A histidine on one of the target's strands sits at the binding site, its ring able both to hydrogen-bond and to pack against nonpolar groups. The target is a Planctomycetota protein containing a glycosyl hydrolase family 2 sugar-binding domain, and the binder is a 64-residue minibinder. Every structure and outcome here is computed, not measured.

Target: MDRHRIYLRQPWIVSESREGKILQRRFHTPSGLTDRSRVWLILESVPAPADVQLNGRMISLEENRPNGGDQSVYRADITDLLDTSSNLVIIRFHFREASSQFGSVRKGSEELPGVGGKVYLEIWET

Starting binder: QYVEATLISSERLGDYLYLYFKLPNGKNVDVIIELDENGNVLYYYAQDEDDKEYKPYDYKVIEQ

The two are predicted to dock like this:
Amino acid sequence: MDRHRIYLRQPWIVSESREGKILQRRFHTPSGLTDRSRVWLILESVPAPADVQLNGRMISLEENRPNGGDQSVYRADITDLLDTSSNLVIIRFHFREASSQFGSVRKGSEELPGVGGKVYLEIWET
Amino acid sequence: QYVEATLISSERLGDYLYLYFKLPNGKNVDVIIELDENGNVLYYYAQDEDDKEYKPYDYKVIEQ
């Protein structure tokens, strides 16, 4: 059983609203998917997200704590929510969980700007 | 070395332009270009699906 990761690296668009800090990014639907492929969206080592949207649909995240550690992993099977080409992911965090820094740009960094943690796709073949 | 890639589509989000390419082997390469207010390229970022970063190619810069 092979797993493959595709990191959604910076840049992310960061904005604030009355409801929290919002991060947005487009990503390309992974190549080579078959009817046996599953694509998971993974948020690793991030504060508890307030909500996540993919392509305009709210998605439910499963929370895991690997090996009983302090770092939570949030995940969702997004296979059936992917567009044919371009996807838009929107993640909102509560103000208390996110830093106040804007405009910090580290192109290619796997860390979320102002929040920390990582977002990636994980492709599974069953 | 040149990387032969076919432009499949492009999308804009804020000041960023996403260019989606396919390599001859069918794998994706994503290019994210940051534009200034005049449409000049400030930065390129290019990555394939194996987390390999590419240097900028000779791409057509899309102006606003």

That histidine is target H28. Around it, the site offers the basic R9, R25, R26 and K107 and the nonpolar P11, I13 and L88. Mutations are always in the binder, and each variant is compared with the reference, the best design so far, initially the starting binder.

## Variant 1: Y18F

Problem: Is the Y18F variant predicted to bind more tightly or more loosely than the reference?

Solution: Neither, so the reference stays. On the binder's second strand, Y18 rests against target R26, and phenylalanine reaches both R25 and R26. The ring seems sufficient without its hydroxyl.

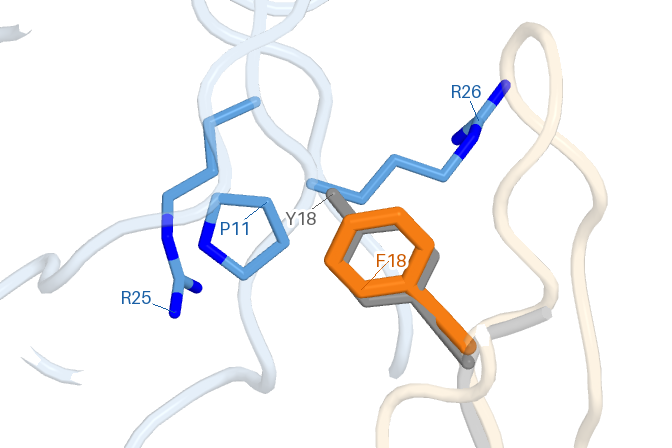
Y18F beside target P11, R25 and R26, with the old side chain gray, the new one orange and target residues blue. Only one of the repeated predictions is pictured each time, with dashes for its possible hydrogen bonds; the discussion ignores those that don't recur across predictions.

## Variant 2: S9N and D51E

Problem: What is the expected effect of S9N with D51E on binding?

Solution: Essentially none is expected, and neither is kept. On the first strand, N9 preserves serine's hydrogen bond to target S85. The longer loop residue E51 retains the salt bridge to target R9 and also reaches Y7, without evident benefit.

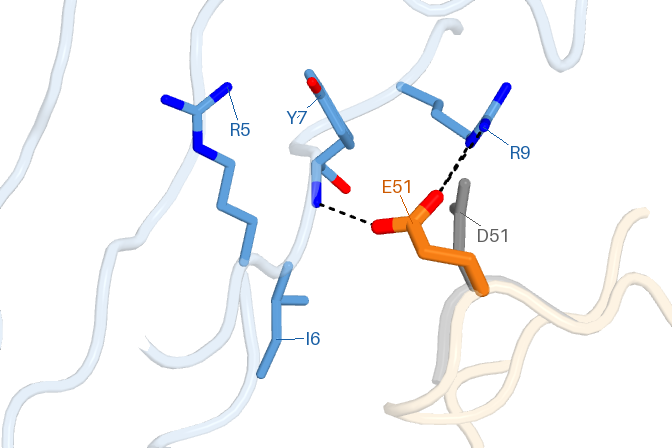
D51E with target R5, I6, Y7 and R9.

## Variant 3: L13F and E49Q

Problem: Do L13F and E49Q compromise predicted binding?

Solution: Yes, and both are dropped. In the reference, first-strand L13 nestles among target I13, Q24, R25, R26 and L88, while loop residue E49 hydrogen-bonds to target H4 and S31. The variant has no reliable placement, so crowding by phenylalanine and loss of the glutamate's charge are only possible causes.

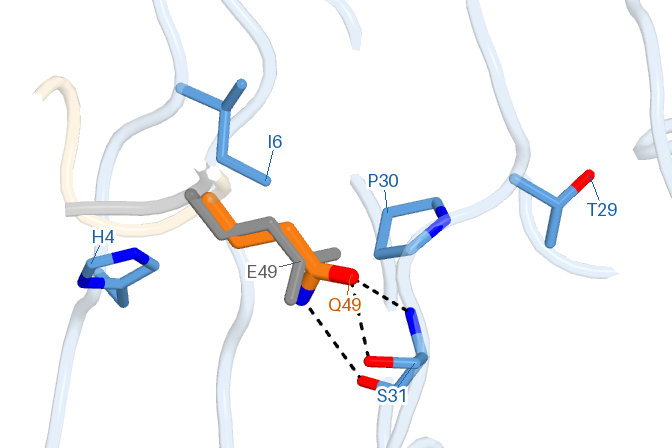
E49Q with target H4, I6, T29, P30 and S31.

## Variant 4: D30H and D51N

Problem: Do D30H and D51N reduce modelled affinity?

Solution: Yes, it seems to fall sharply, and the reference stands. Third-strand D30 hydrogen-bonds to target H28, and D51 pairs with target R9. Removing both acids plausibly suits this basic surface poorly, but the variant's position is uncertain and neither mutation is isolated.

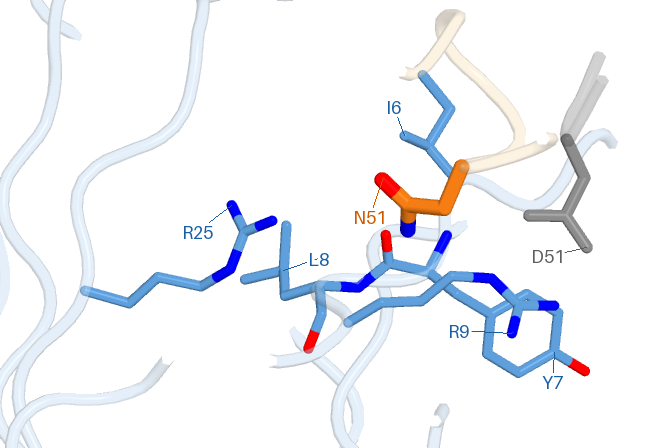
D51N, with the variant laid onto the earlier design's pose, beside target I6, Y7, L8, R9 and R25.

## Variant 5: Y18A

Problem: Does Y18A make a better or a worse predicted binder?

Solution: A worse one, which is discarded. Alanine removes the ring lying against target R26, and no dependable pose emerges. Since phenylalanine is tolerated, the ring's broad surface is probably what counts.

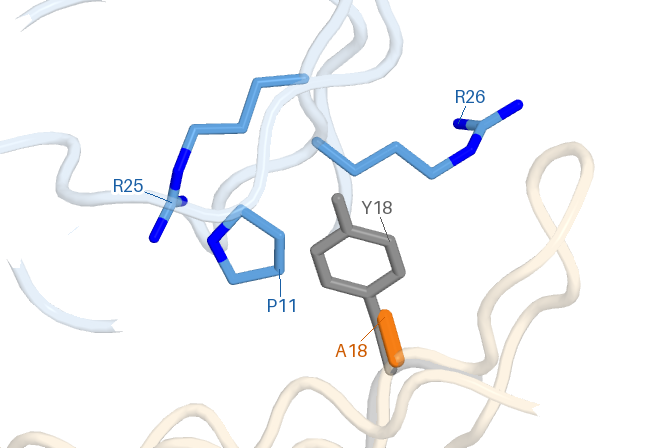
Y18A with target P11, R25 and R26.

## Variant 6: D50T

Problem: Is D50T bad news for predicted binding?

Solution: It is neither good nor bad, and D50 stays. This loop aspartate only grazes target H4, and threonine merely brushes H4 and R5. So peripheral a position apparently has little influence.

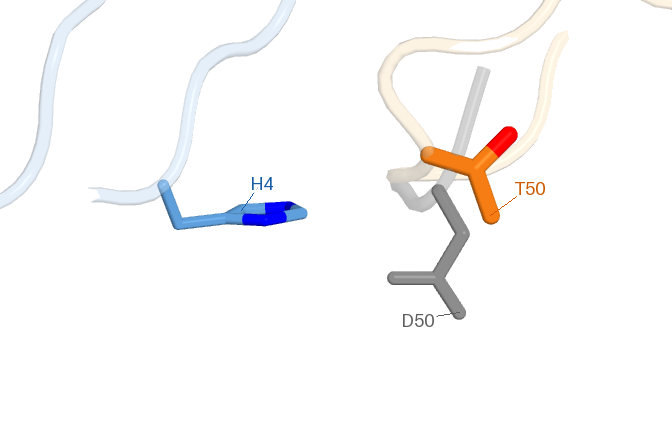
D50T with target H4.

## Variant 7: E11Q and D50N

Problem: With E11Q and D50N, is modelled binding tighter or looser?

Solution: Neither, and the reference holds. First-strand Q11 leans on target R26 as glutamate does and adds S86, while N50 still skims target H4. Neither of these charges appears essential.

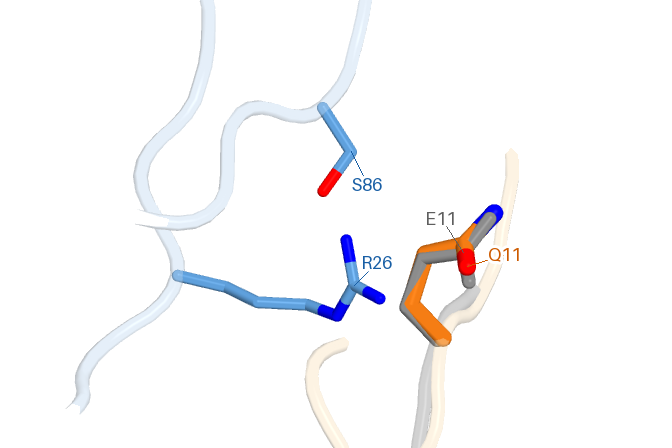
E11Q with target R26 and S86.

## Variant 8: G14Q and Y18F

Problem: How should G14Q with Y18F affect binding?

Solution: No real effect is expected, so neither is adopted. Glutamine gives the binder's loop a side chain that meets target I13, and F18 stays against target R26. An added contact need not improve a design.

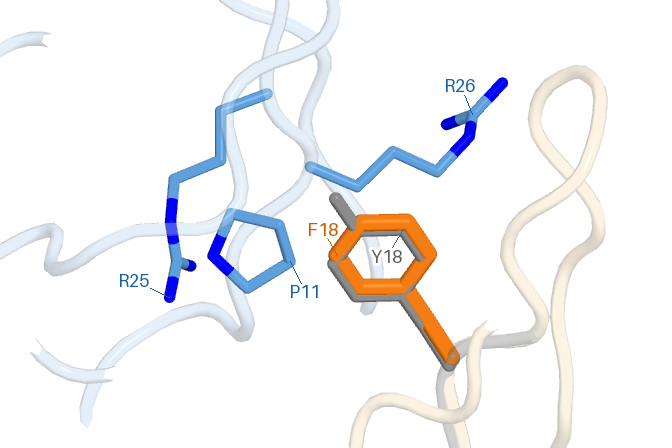
Y18F with target P11, R25 and R26.

## Variant 9: D30E and Y45W

Problem: Do D30E and Y45W compromise predicted binding?

Solution: No, they improve it, and this becomes the reference. The longer E30 trades a hydrogen bond with target H28 for a salt bridge with target R25. On the fourth strand, W45 keeps tyrosine's contact with target G108 but leaves R9. Binder I8 now meets target H28, and binder Y20 shifts from target S86 toward F27. The new charge pair is an appealing explanation, but the mutations cannot be credited separately.

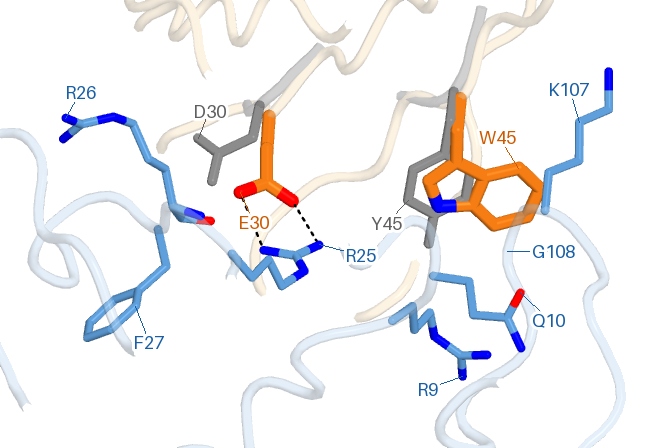
Y45W and D30E with target R9, Q10, R25, R26, F27, K107 and G108.

## Variant 10: N28I

Problem: Does N28I reduce modelled affinity?

Solution: No, it seems to rise, and I28 joins the reference. The third-strand asparagine hydrogen-bonds to target H28 and the T29 backbone, whereas isoleucine simply lies against H28. Nonpolar cover may be worth more here than hydrogen bonds that compete with water, and isoleucine's branched shape also suits a strand.

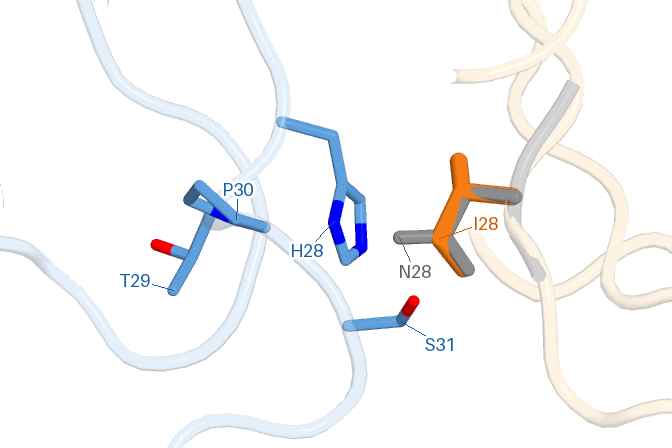
N28I with target H28, T29, P30 and S31.

## Variant 11: E11F and L13K

Problem: Do E11F and L13K give a better or a worse predicted binder?

Solution: A much worse one, and both are rejected. A bulky ring replaces the glutamate beside target R26 and S86, and a positive charge replaces the leucine near target I13, L88, R25 and R26. Lysine plausibly suits neither the nonpolar residues nor the arginines, though without a trustworthy pose this remains a guess.

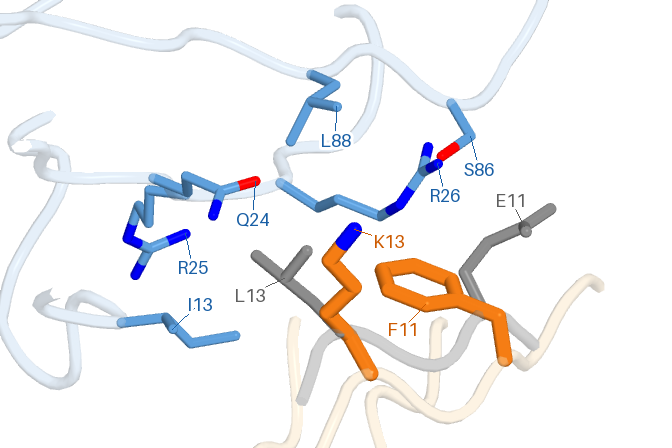
L13K and E11F with target I13, Q24, R25, R26, S86 and L88.

## Variant 12: I32F

Problem: Is I32F bad news for modelled binding?

Solution: Yes, so I32 remains. Both side chains reach from the third strand to target P11, but with phenylalanine, binder L13 loses touch with target R26. The larger ring may disturb the neighbouring fit.

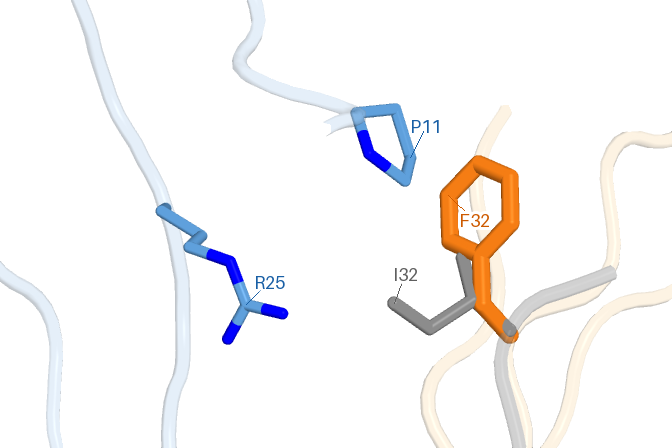
I32F with target P11 and R25.

## Variant 13: Y43T and W45Q

Problem: Is the Y43T, W45Q variant predicted to be tighter or looser?

Solution: Neither, and the aromatics stay. Fourth-strand Y43 hydrogen-bonds to the backbone of target Q10 and G108 and contacts P11, V105 and K107, while W45 covers target K107 and G108. In the variant, T43 hydrogen-bonds to K107 and Q45 takes over the Q10 bond, perhaps offsetting the lost packing.

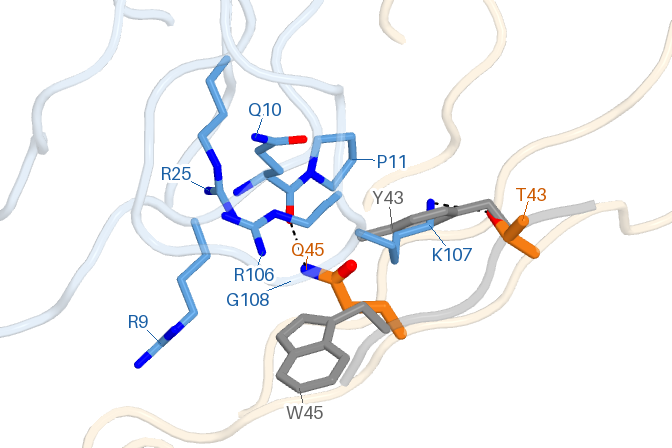
W45Q and Y43T with target R9, Q10, P11, R25, R106, K107 and G108.

## Variant 14: E11V and Y43E

Problem: What is expected of E11V with Y43E?

Solution: They are expected to diminish binding and are not kept. V11 holds target R26 but loses S86. E43 forms a salt bridge with target K107, yet gives up tyrosine's backbone hydrogen bonds and its packing on P11 and V105. Either loss could matter.

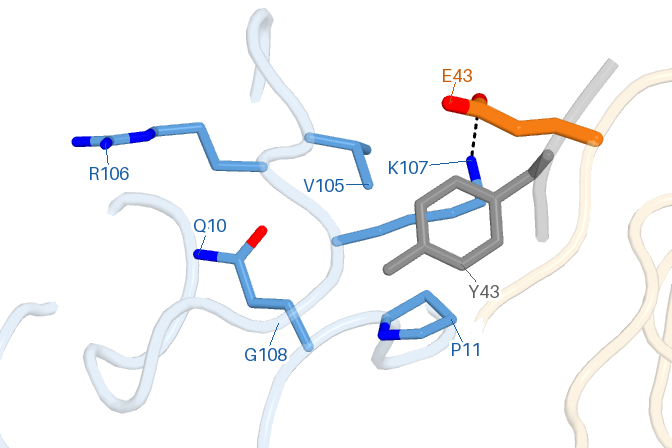
Y43E with target Q10, P11, V105, R106, K107 and G108.

## Variant 15: Y44W and D51Y

Problem: Do Y44W and D51Y compromise computed binding?

Solution: Yes, severely, and the reference is unchanged. Fourth-strand Y44 hardly reaches target K107, and tryptophan finds no lasting contact. Y51 lies against target Y7 but forfeits the R9 salt bridge. That loss is a likely contributor, although W44 may also disturb the binder.

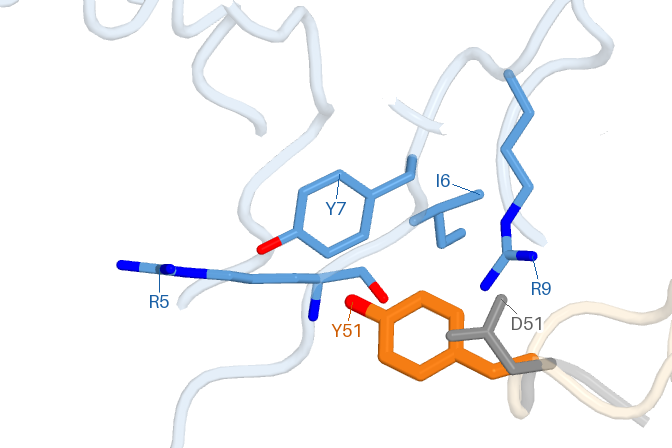
D51Y with target R5, I6, Y7 and R9.

## Variant 16: Y2P and Y18F

Problem: Do Y2P and Y18F reduce predicted affinity?

Solution: No, it seems to increase, making this the new reference. Loop position 2 has no steady target contact before or after, and F18 meets target R25 and R26 just as tyrosine does. Binder Y20 gains a hydrogen bond to the target R26 backbone. Y18F is neutral in earlier designs, so proline or the changed surroundings may matter, but the contacts do not settle it.

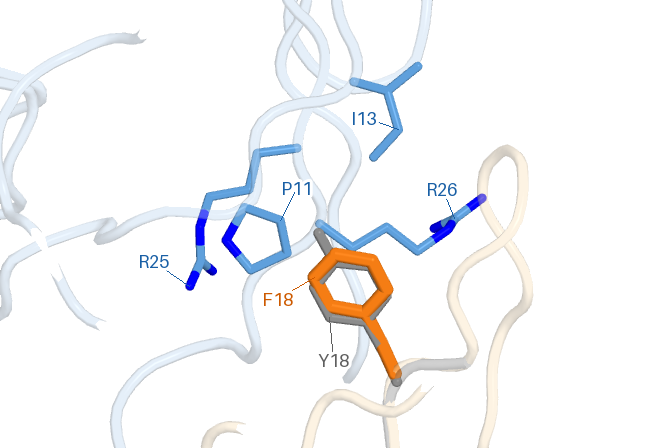
Y18F with target P11, I13, R25 and R26.

## Variant 17: S9E and Y43E

Problem: Do S9E and Y43E yield a better or a worse modelled binder?

Solution: A worse one, which is set aside. E9 reaches target S86, where serine now makes no steady contact. E43 and binder E34 both pair with target K107, but position 43 leaves target P11, and binder L13 slips from target R26. The salt bridges apparently fail to repay the packing.

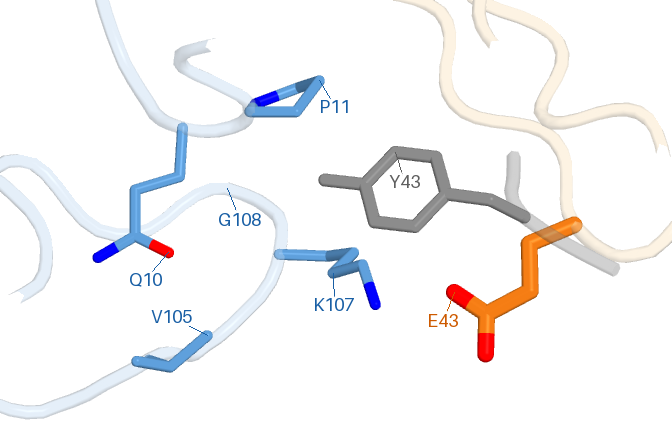
Y43E with target Q10, P11, V105, K107 and G108.

## Variant 18: N38D and Y43E

Problem: Are N38D and Y43E bad news for predicted binding?

Solution: Yes, and neither is retained. Loop position 38 has no lasting target contact either way, while E43 again exchanges target P11 for a K107 salt bridge. Y43E is the common factor in these setbacks, though never tested alone. Since T43 with Q45 is tolerated, the acid, or the lack of a compensating neighbour, may matter more than the missing ring.

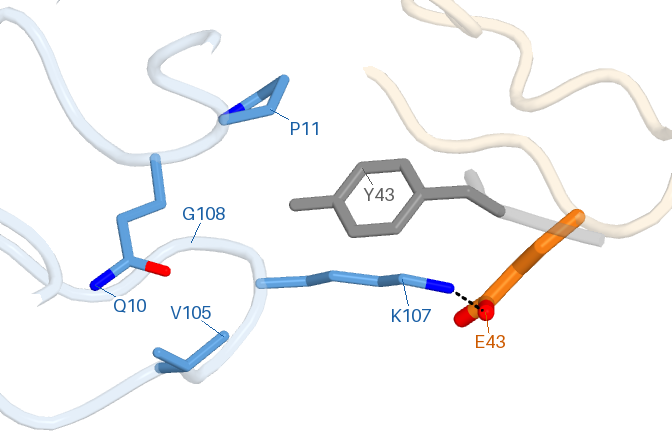
Y43E with target Q10, P11, V105, K107 and G108.

## Variant 19: I28T and Q47F

Problem: With I28T and Q47F, is predicted binding tighter or looser?

Solution: Far looser, so the reference stands. T28 still touches target H28, but with a smaller, more polar side chain. Fourth-strand F47 presses on target R9, which glutamine only brushes. Poorer cover of H28 or crowding at R9 could be responsible, and the contacts cannot distinguish them.

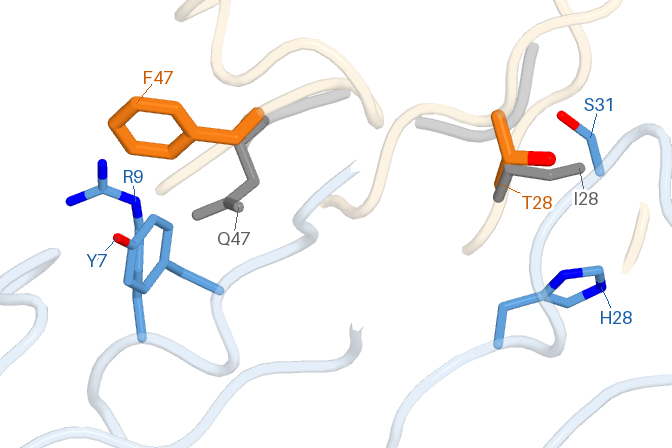
I28T and Q47F with target Y7, R9, H28 and S31.

## What the target wants

The best design is variant 16, carrying Y2P, Y18F, N28I, D30E and Y45W. It is predicted to bind far better than the starting binder, with a confidently modelled interface.

Final binder: QPVEATLISSERLGDYLFLYFKLPNGKIVEVIIELDENGNVLYYWAQDEDDKEYKPYDYKVIEQ

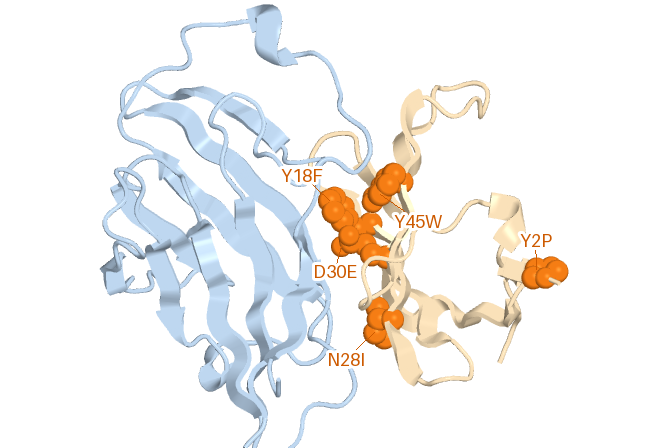
The whole final complex, with the target pale blue, the binder pale orange and side chains that differ from the start as orange spheres.

The predictions favor nonpolar packing along the target's strands. Binder I28 covers target H28 alongside I8 and Y20, and an aromatic ring at position 18 lies against target R25 and R26. Binder L13 beside target I13 and L88, and binder I32 on target P11, appear best left aliphatic and modest in size.

They also favor well-placed acids, with binder E30 facing target R25 and an aspartate or glutamate at 51 facing target R9, while binder E49 hydrogen-bonds to target H4 and S31. Near target K107, binder Y43 and W45 serve, although a neutral polar pair does about as well. Much of this evidence comes from paired mutations.

The predictions argue against alanine at 18 and phenylalanine at 32 and, less directly, against glutamate at 43, phenylalanine or lysine at 13, and removing the acid at 51.